A single phenylalanine stands out on this face of the target: it sits in a loop, follows a leucine, and offers a flat, greasy ring to whatever docks there. The target is an ACB domain-containing protein from Diversispora, and the binder is a 94-residue minibinder. Nothing here was measured: the structures were modelled, and each verdict on binding came from a computed score of the interface.

Target sequence: MAQDLFKQAGDNFTALVSSANVSNEDQLKAYGWYKQATVGDASSTRPTGLFSKETAKWDAWFERKGKSQDEAKQEYINWVNELRVKYA

Starting binder: SRVLSEEEKKQKKKDEEEDEKQQKKLEKEGDVLEAELISLIKKLRSALKSGSSEEIIETIIEKIIEVLIGIKEGAKRVEIHANEANARKAKYNQ

That phenylalanine is the target's F51. Around it lie G49, L50 and S52 in the same loop, K53 at the start of a helix, and a second, more polar patch running from V17 to L28. The starting binder met this site with two helices. On helix 1, Q23 hydrogen-bonded to the backbone of F51 and packed against K53, while E27 packed against S52. On helix 2, I71 covered L50 and V78 covered F51. Further along, A82 and N83 met N24, E79 hydrogen-bonded to N24 but sat close to the like-charged E25, A87 and A90 met N21, and N93 met S18.

Trial 1 tested A75S/N83S, both on helix 2. Binding by the A75S/N83S variant was predicted to trail that of the best design so far, which remained the starting design. A75 had only grazed F51, whereas the side chain of N83 had hydrogen-bonded to the backbone of N24. The model gave no trustworthy placement for either serine. The shorter S83 may have reached N24 less well, but the two edits were not separated.

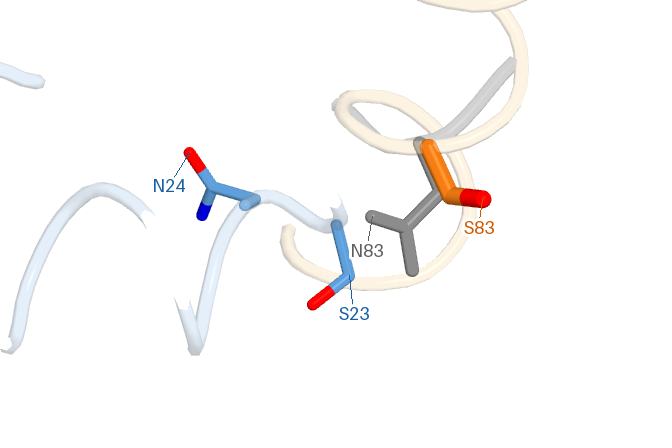
Close-up of N83S laid onto the earlier design's pose, with the old side chain in gray, the new one in orange and target residues S23 and N24 in blue. Here and below, any dashes link polar atoms that lie close in one sampled model; some don't hold up in repeat predictions, and the text doesn't count them.

Trial 2 tested A82Q, in the middle of helix 2. Binding of the binder after A82Q was predicted to be worse than that of the best design so far, so A82 stayed. The small alanine had packed against N24 of the target. The longer, polar glutamine had no reliable modelled position, perhaps because the surface as it then stood had little room for it.

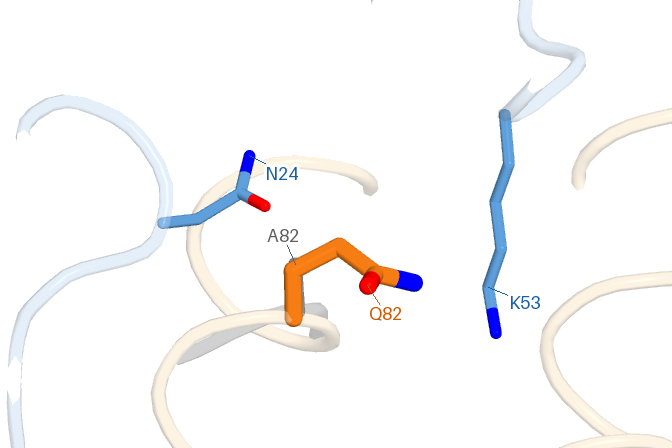
Close-up of A82Q with target residues N24 and K53.

Trial 3 tested D31Y, on helix 1. Binding was evaluated for D31Y, which was predicted to hurt binding, and the edit was dropped. D31 had lain at the edge of the site, in slight contact with G49 and L50. Where the tyrosine would settle was unclear in the model. Its bulk may have been hard to fit beside that loop.

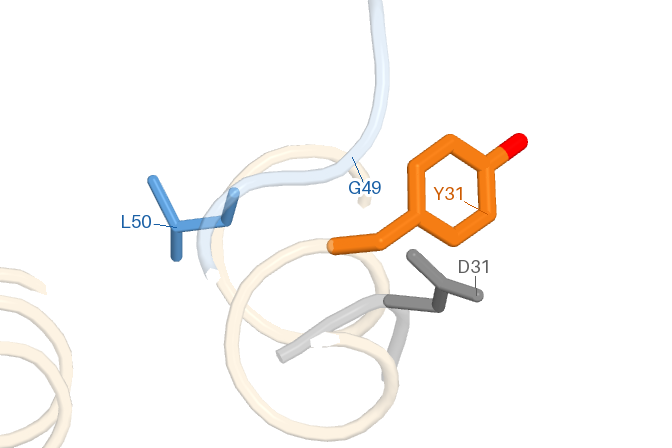
Close-up of D31Y laid onto the earlier design's pose, with target residues G49 and L50.

Trial 4 tested D31N/Q94L, the second edit lying in the loop at the binder's end. The D31N/Q94L variant was predicted to bind less strongly, and the starting design was kept. D31 had touched G49 and L50 lightly, and Q94 had touched S19 just as lightly. Neither new side chain was placed with confidence. D31N removed a charge with little change in size, but no charged target partner had been seen there, so the contacts left the result unexplained.

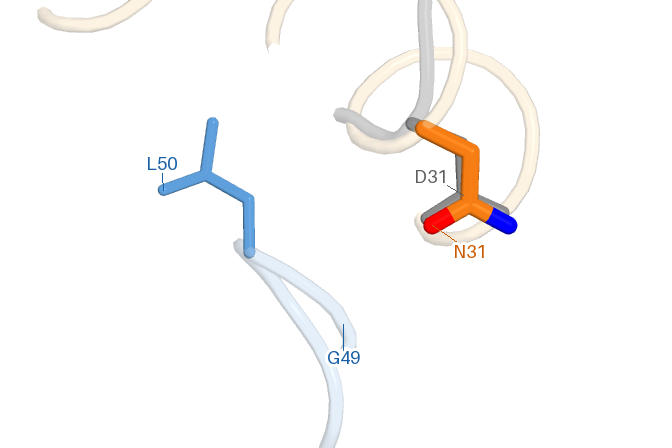
Close-up of D31N with target residues G49 and L50.

Trial 5 tested N86Y/N93I, both late on helix 2. Binding by the N86Y/N93I variant was expected to fall short of the best design so far, which did not change. N86 had rested loosely among N21, V22, S23, N24 and Q27, and N93 had hydrogen-bonded to the backbone of S18 and packed on it. The variant's contacts could not be read with confidence. Isoleucine cannot make a side-chain hydrogen bond, which may have cost something at S18, though the pair leaves the blame shared.

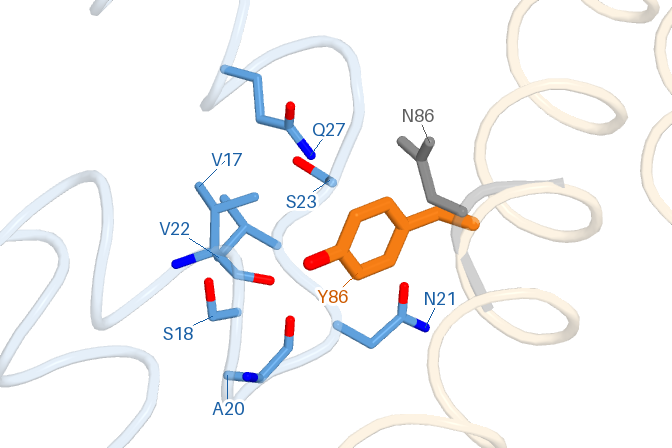
Close-up of N86Y laid onto the earlier design's pose, with target residues V17, S18, A20, N21, V22, S23 and Q27.

Trial 6 tested E34V/A87L, one edit on each helix. Binding of the binder after E34V/A87L was predicted to be worse than that of the best design so far, and neither edit was carried forward. E34 had brushed G49 and L50, and the backbone of A87 had hydrogen-bonded to N21. Neither replacement settled into a dependable pose. The larger leucine may have crowded N21, but the trial could not tell which edit mattered.

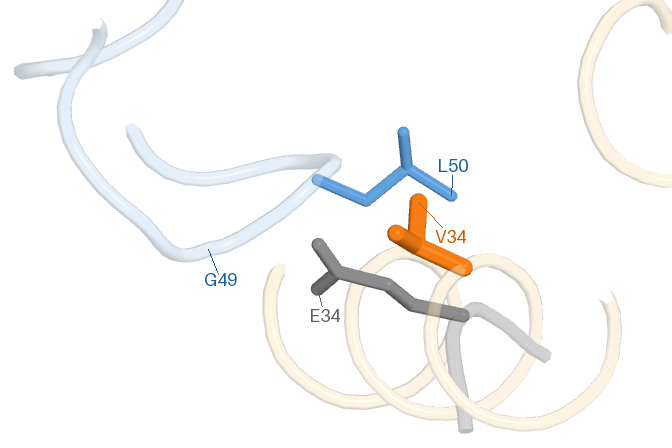
Close-up of E34V laid onto the earlier design's pose, with target residues G49 and L50.

Trial 7 tested E20Y/N86Y, one edit on each helix. Binding was evaluated for E20Y/N86Y, which was predicted to hurt binding, so the starting design stood. E20 had sat lightly against K53, a negative residue near a positive one, while N86 had its loose contacts from N21 to Q27. The model was unsure of both tyrosines. Losing the negative charge near K53 may have contributed.

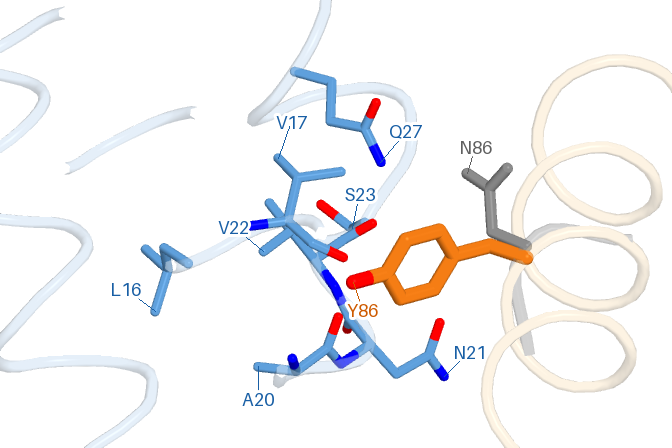
Close-up of N86Y laid onto the earlier design's pose, with target residues L16, V17, A20, N21, V22, S23 and Q27.

Trial 8 tested A82Q/N86Y, two positions one helical turn apart. The A82Q/N86Y variant was predicted to bind less strongly, and both original residues were retained. A82 had packed on N24, and N86 had touched the polar stretch around it. No firm contacts could be assigned to the new pair. Two larger side chains so close together may have been difficult to accommodate against the target.

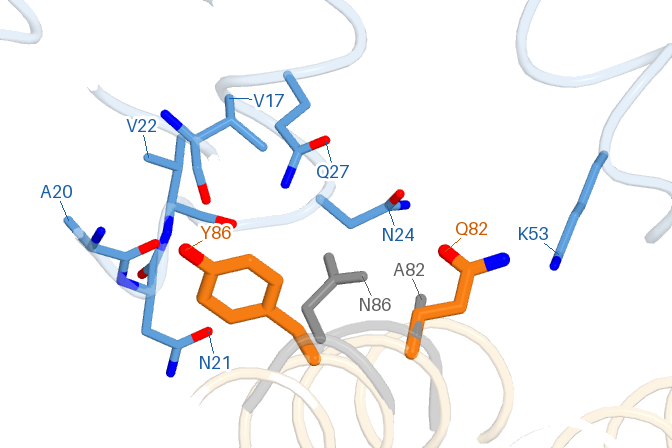
Close-up of N86Y and A82Q laid onto the earlier design's pose, with target residues V17, A20, N21, V22, N24, Q27 and K53.

Trial 9 tested A75L, on helix 2. Binding by the A75L variant was predicted to surpass that of the best design so far, and the edit was carried forward. The alanine had scarcely met F51, whereas the leucine packed against it. L33 on helix 1 now packed on F51 as well, and E79 gained packing on N24 and a hydrogen bond to the backbone of E25. As the only edit, A75L earns the credit, and a larger greasy side chain beside a greasy ring plausibly explains it.

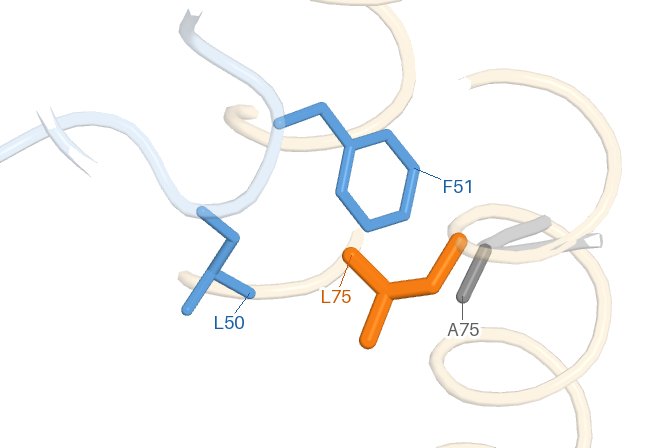
Close-up of A75L with target residues L50 and F51.

Trial 10 tested Q23W/L26I/G74V/V78T, spread over both helices. Binding of the binder after these edits was predicted to be far worse than that of the best design so far, and the L75 design was kept. Q23 had hydrogen-bonded to the backbone of F51 and packed on K53, V78 had packed on F51, and L26 and G74 had only skimmed that ring. All four replacements lacked a credible modelled placement. Threonine is more polar than valine and may have suited F51 less, but four edits together assign no blame.

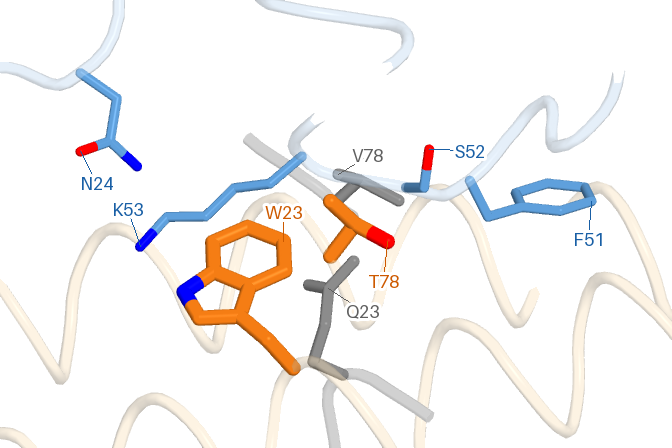
Close-up of Q23W and V78T with target residues N24, F51, S52 and K53.

Trial 11 tested A82S, on helix 2. Binding was evaluated for A82S, which was predicted to hurt binding severely, and A82 was restored. The alanine had packed on N24, and so did the serine. With the listed contact unchanged, the size of the drop went unexplained.

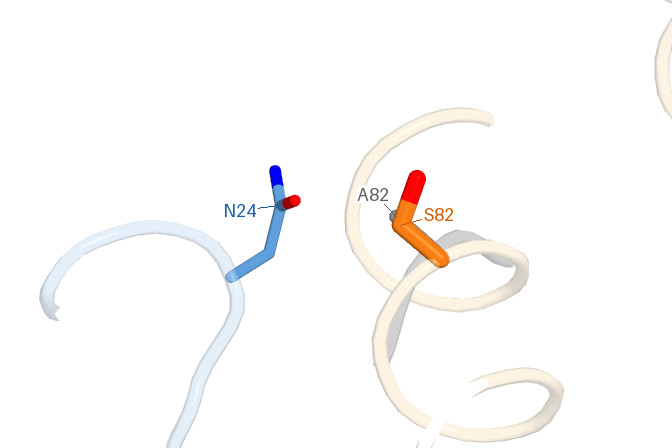
Close-up of A82S with target residue N24.

Trial 12 tested I71A/N83M, both on helix 2. The I71A/N83M variant was predicted to bind far less strongly, and the best design so far was unchanged. I71 had packed on L50, and the side chain of N83 had hydrogen-bonded to the backbone of N24. Neither new residue had a pose worth trusting. Alanine offers L50 much less greasy surface, a likely loss, though its share could not be separated from that of N83M.

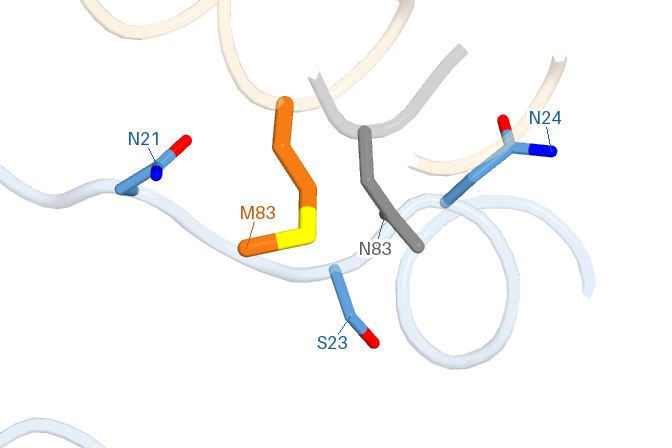
Close-up of N83M with target residues N21, S23 and N24.

Trial 13 tested L26F/E79N/A82Q/N83T, the first on helix 1 and the rest on helix 2. Binding by this variant was predicted to surpass that of the best design so far, and all four edits were carried forward. F26 still only grazed F51. N79 kept a hydrogen bond to N24 and packed on E25, Q82 packed on both N24 and K53, and T83 kept the hydrogen bond to the backbone of N24 while packing on S23. N93 no longer packed on S18. Removing the negative charge beside E25 may have helped, but the four edits shared the gain.

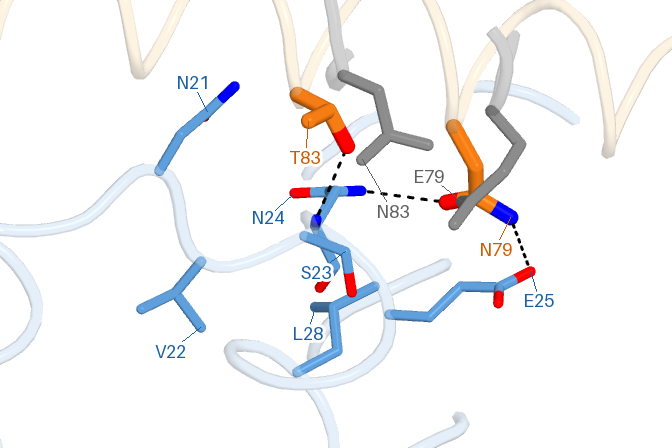
Close-up of E79N and N83T with target residues N21, V22, S23, N24, E25 and L28.

Trial 14 tested I65K/N86S, both on helix 2. Binding of the binder after I65K/N86S was predicted to be better than that of the best design so far, and both edits were kept. Position 65 had no steady contact with the target before or after. N86 had lightly touched N24 and Q27, whereas S86 hydrogen-bonded to Q27, and N93 packed on S18 again. The small polar serine seemed to suit Q27, though the effect of I65K was not isolated.

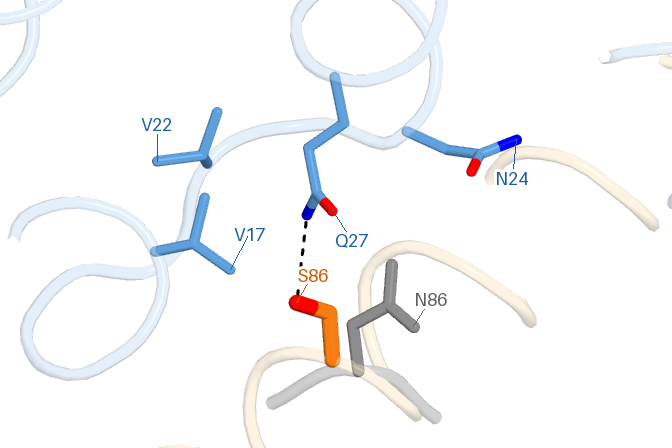
Close-up of N86S with target residues V17, V22, N24 and Q27.

Trial 15 tested F26M/L33I/G74W/A90R, two edits on each helix. Binding was evaluated for this set, which was predicted to hurt binding badly, and none of it was retained. L33 had packed on F51, F26 and G74 had lightly met the same ring, and A90 had lain near V17, S18 and A20. The model could not settle the new side chains. The much larger residues at 74 and 90 may have been hard to fit, but no single edit can be held responsible.

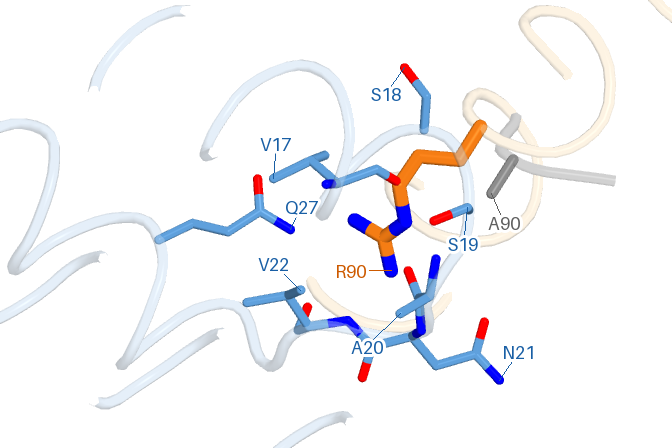
Close-up of A90R laid onto the earlier design's pose, with target residues V17, S18, S19, A20, N21, V22 and Q27.

Trial 16 tested E27W/Q82K, one edit on each helix. The E27W/Q82K variant was predicted to bind far less strongly, so E27 and Q82 stayed. E27 had packed on S52, and Q82 on N24 and K53. The replacements had no convincing pose. Lysine at 82 would bring a positive charge toward the target's own K53, a plausible cost, with the tryptophan's part unknown.

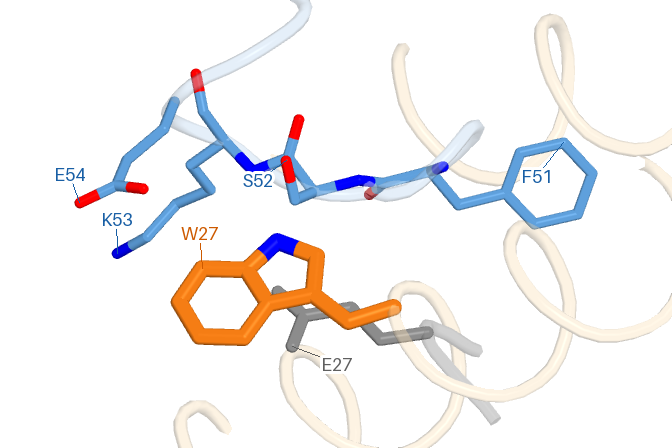
Close-up of E27W laid onto the earlier design's pose, with target residues F51, S52, K53 and E54.

Trial 17 tested G70K/N93E, both on helix 2. Binding by the G70K/N93E variant was predicted to surpass that of the best design so far, and both edits were carried forward. Position 70 met nothing steady on the target in either form. N93 had packed on S18, while E93 barely reached it. The contacts therefore did not account for the gain.

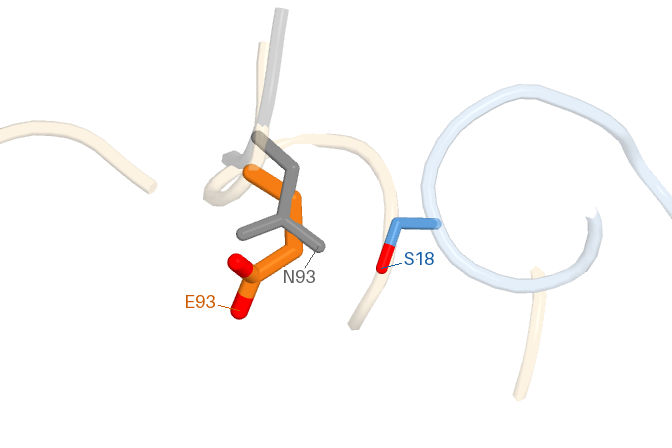
Close-up of N93E with target residue S18.

The design from trial 17 was the overall best, with predicted binding far better than that of the start and a confidently modelled interface.

Final binder: SRVLSEEEKKQKKKDEEEDEKQQKKFEKEGDVLEAELISLIKKLRSALKSGSSEEIIETIIEKIKEVLIKIKEGLKRVNIHQTEASARKAKYEQ

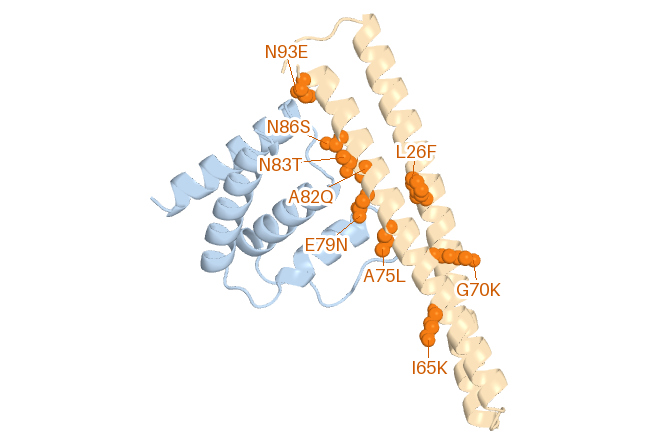
The whole final complex, with the target in pale blue, the binder in pale orange and the side chains that differ from the start as orange spheres.

Taken together, the predictions favor a greasy cluster around the loop. L75, L33 and V78 packed on F51, and I71 packed on L50. Of these positions, only 75 was tested by itself, so A75L is the firmest lesson; the edits at 33, 71 and 78 all lost ground in company, which makes keeping those residues sensible but not proven.

Around K53, the predictions favor negative or neutral polar side chains. In the final model E20 formed a salt bridge with K53, while Q23 and Q82 packed on it. Lysine at 82 is best avoided, though it was tried only alongside E27W. Q82 itself depended on its setting: it was predicted to hurt when added alone to the start, yet it belonged to a set that helped later.

Along N24, E25 and Q27, the predictions favor compact polar side chains: N79, T83 and S86. All three arrived with other edits, so their separate worth is uncertain. Tyrosine at 86 appeared only in variants predicted to be worse, always with a partner. Near N21 and S18, the small A87 and A90 are the safer choice, since larger residues there came only in losing combinations. D31 is also worth leaving alone, as both replacements tried there trailed in the predictions, for reasons the contacts do not show.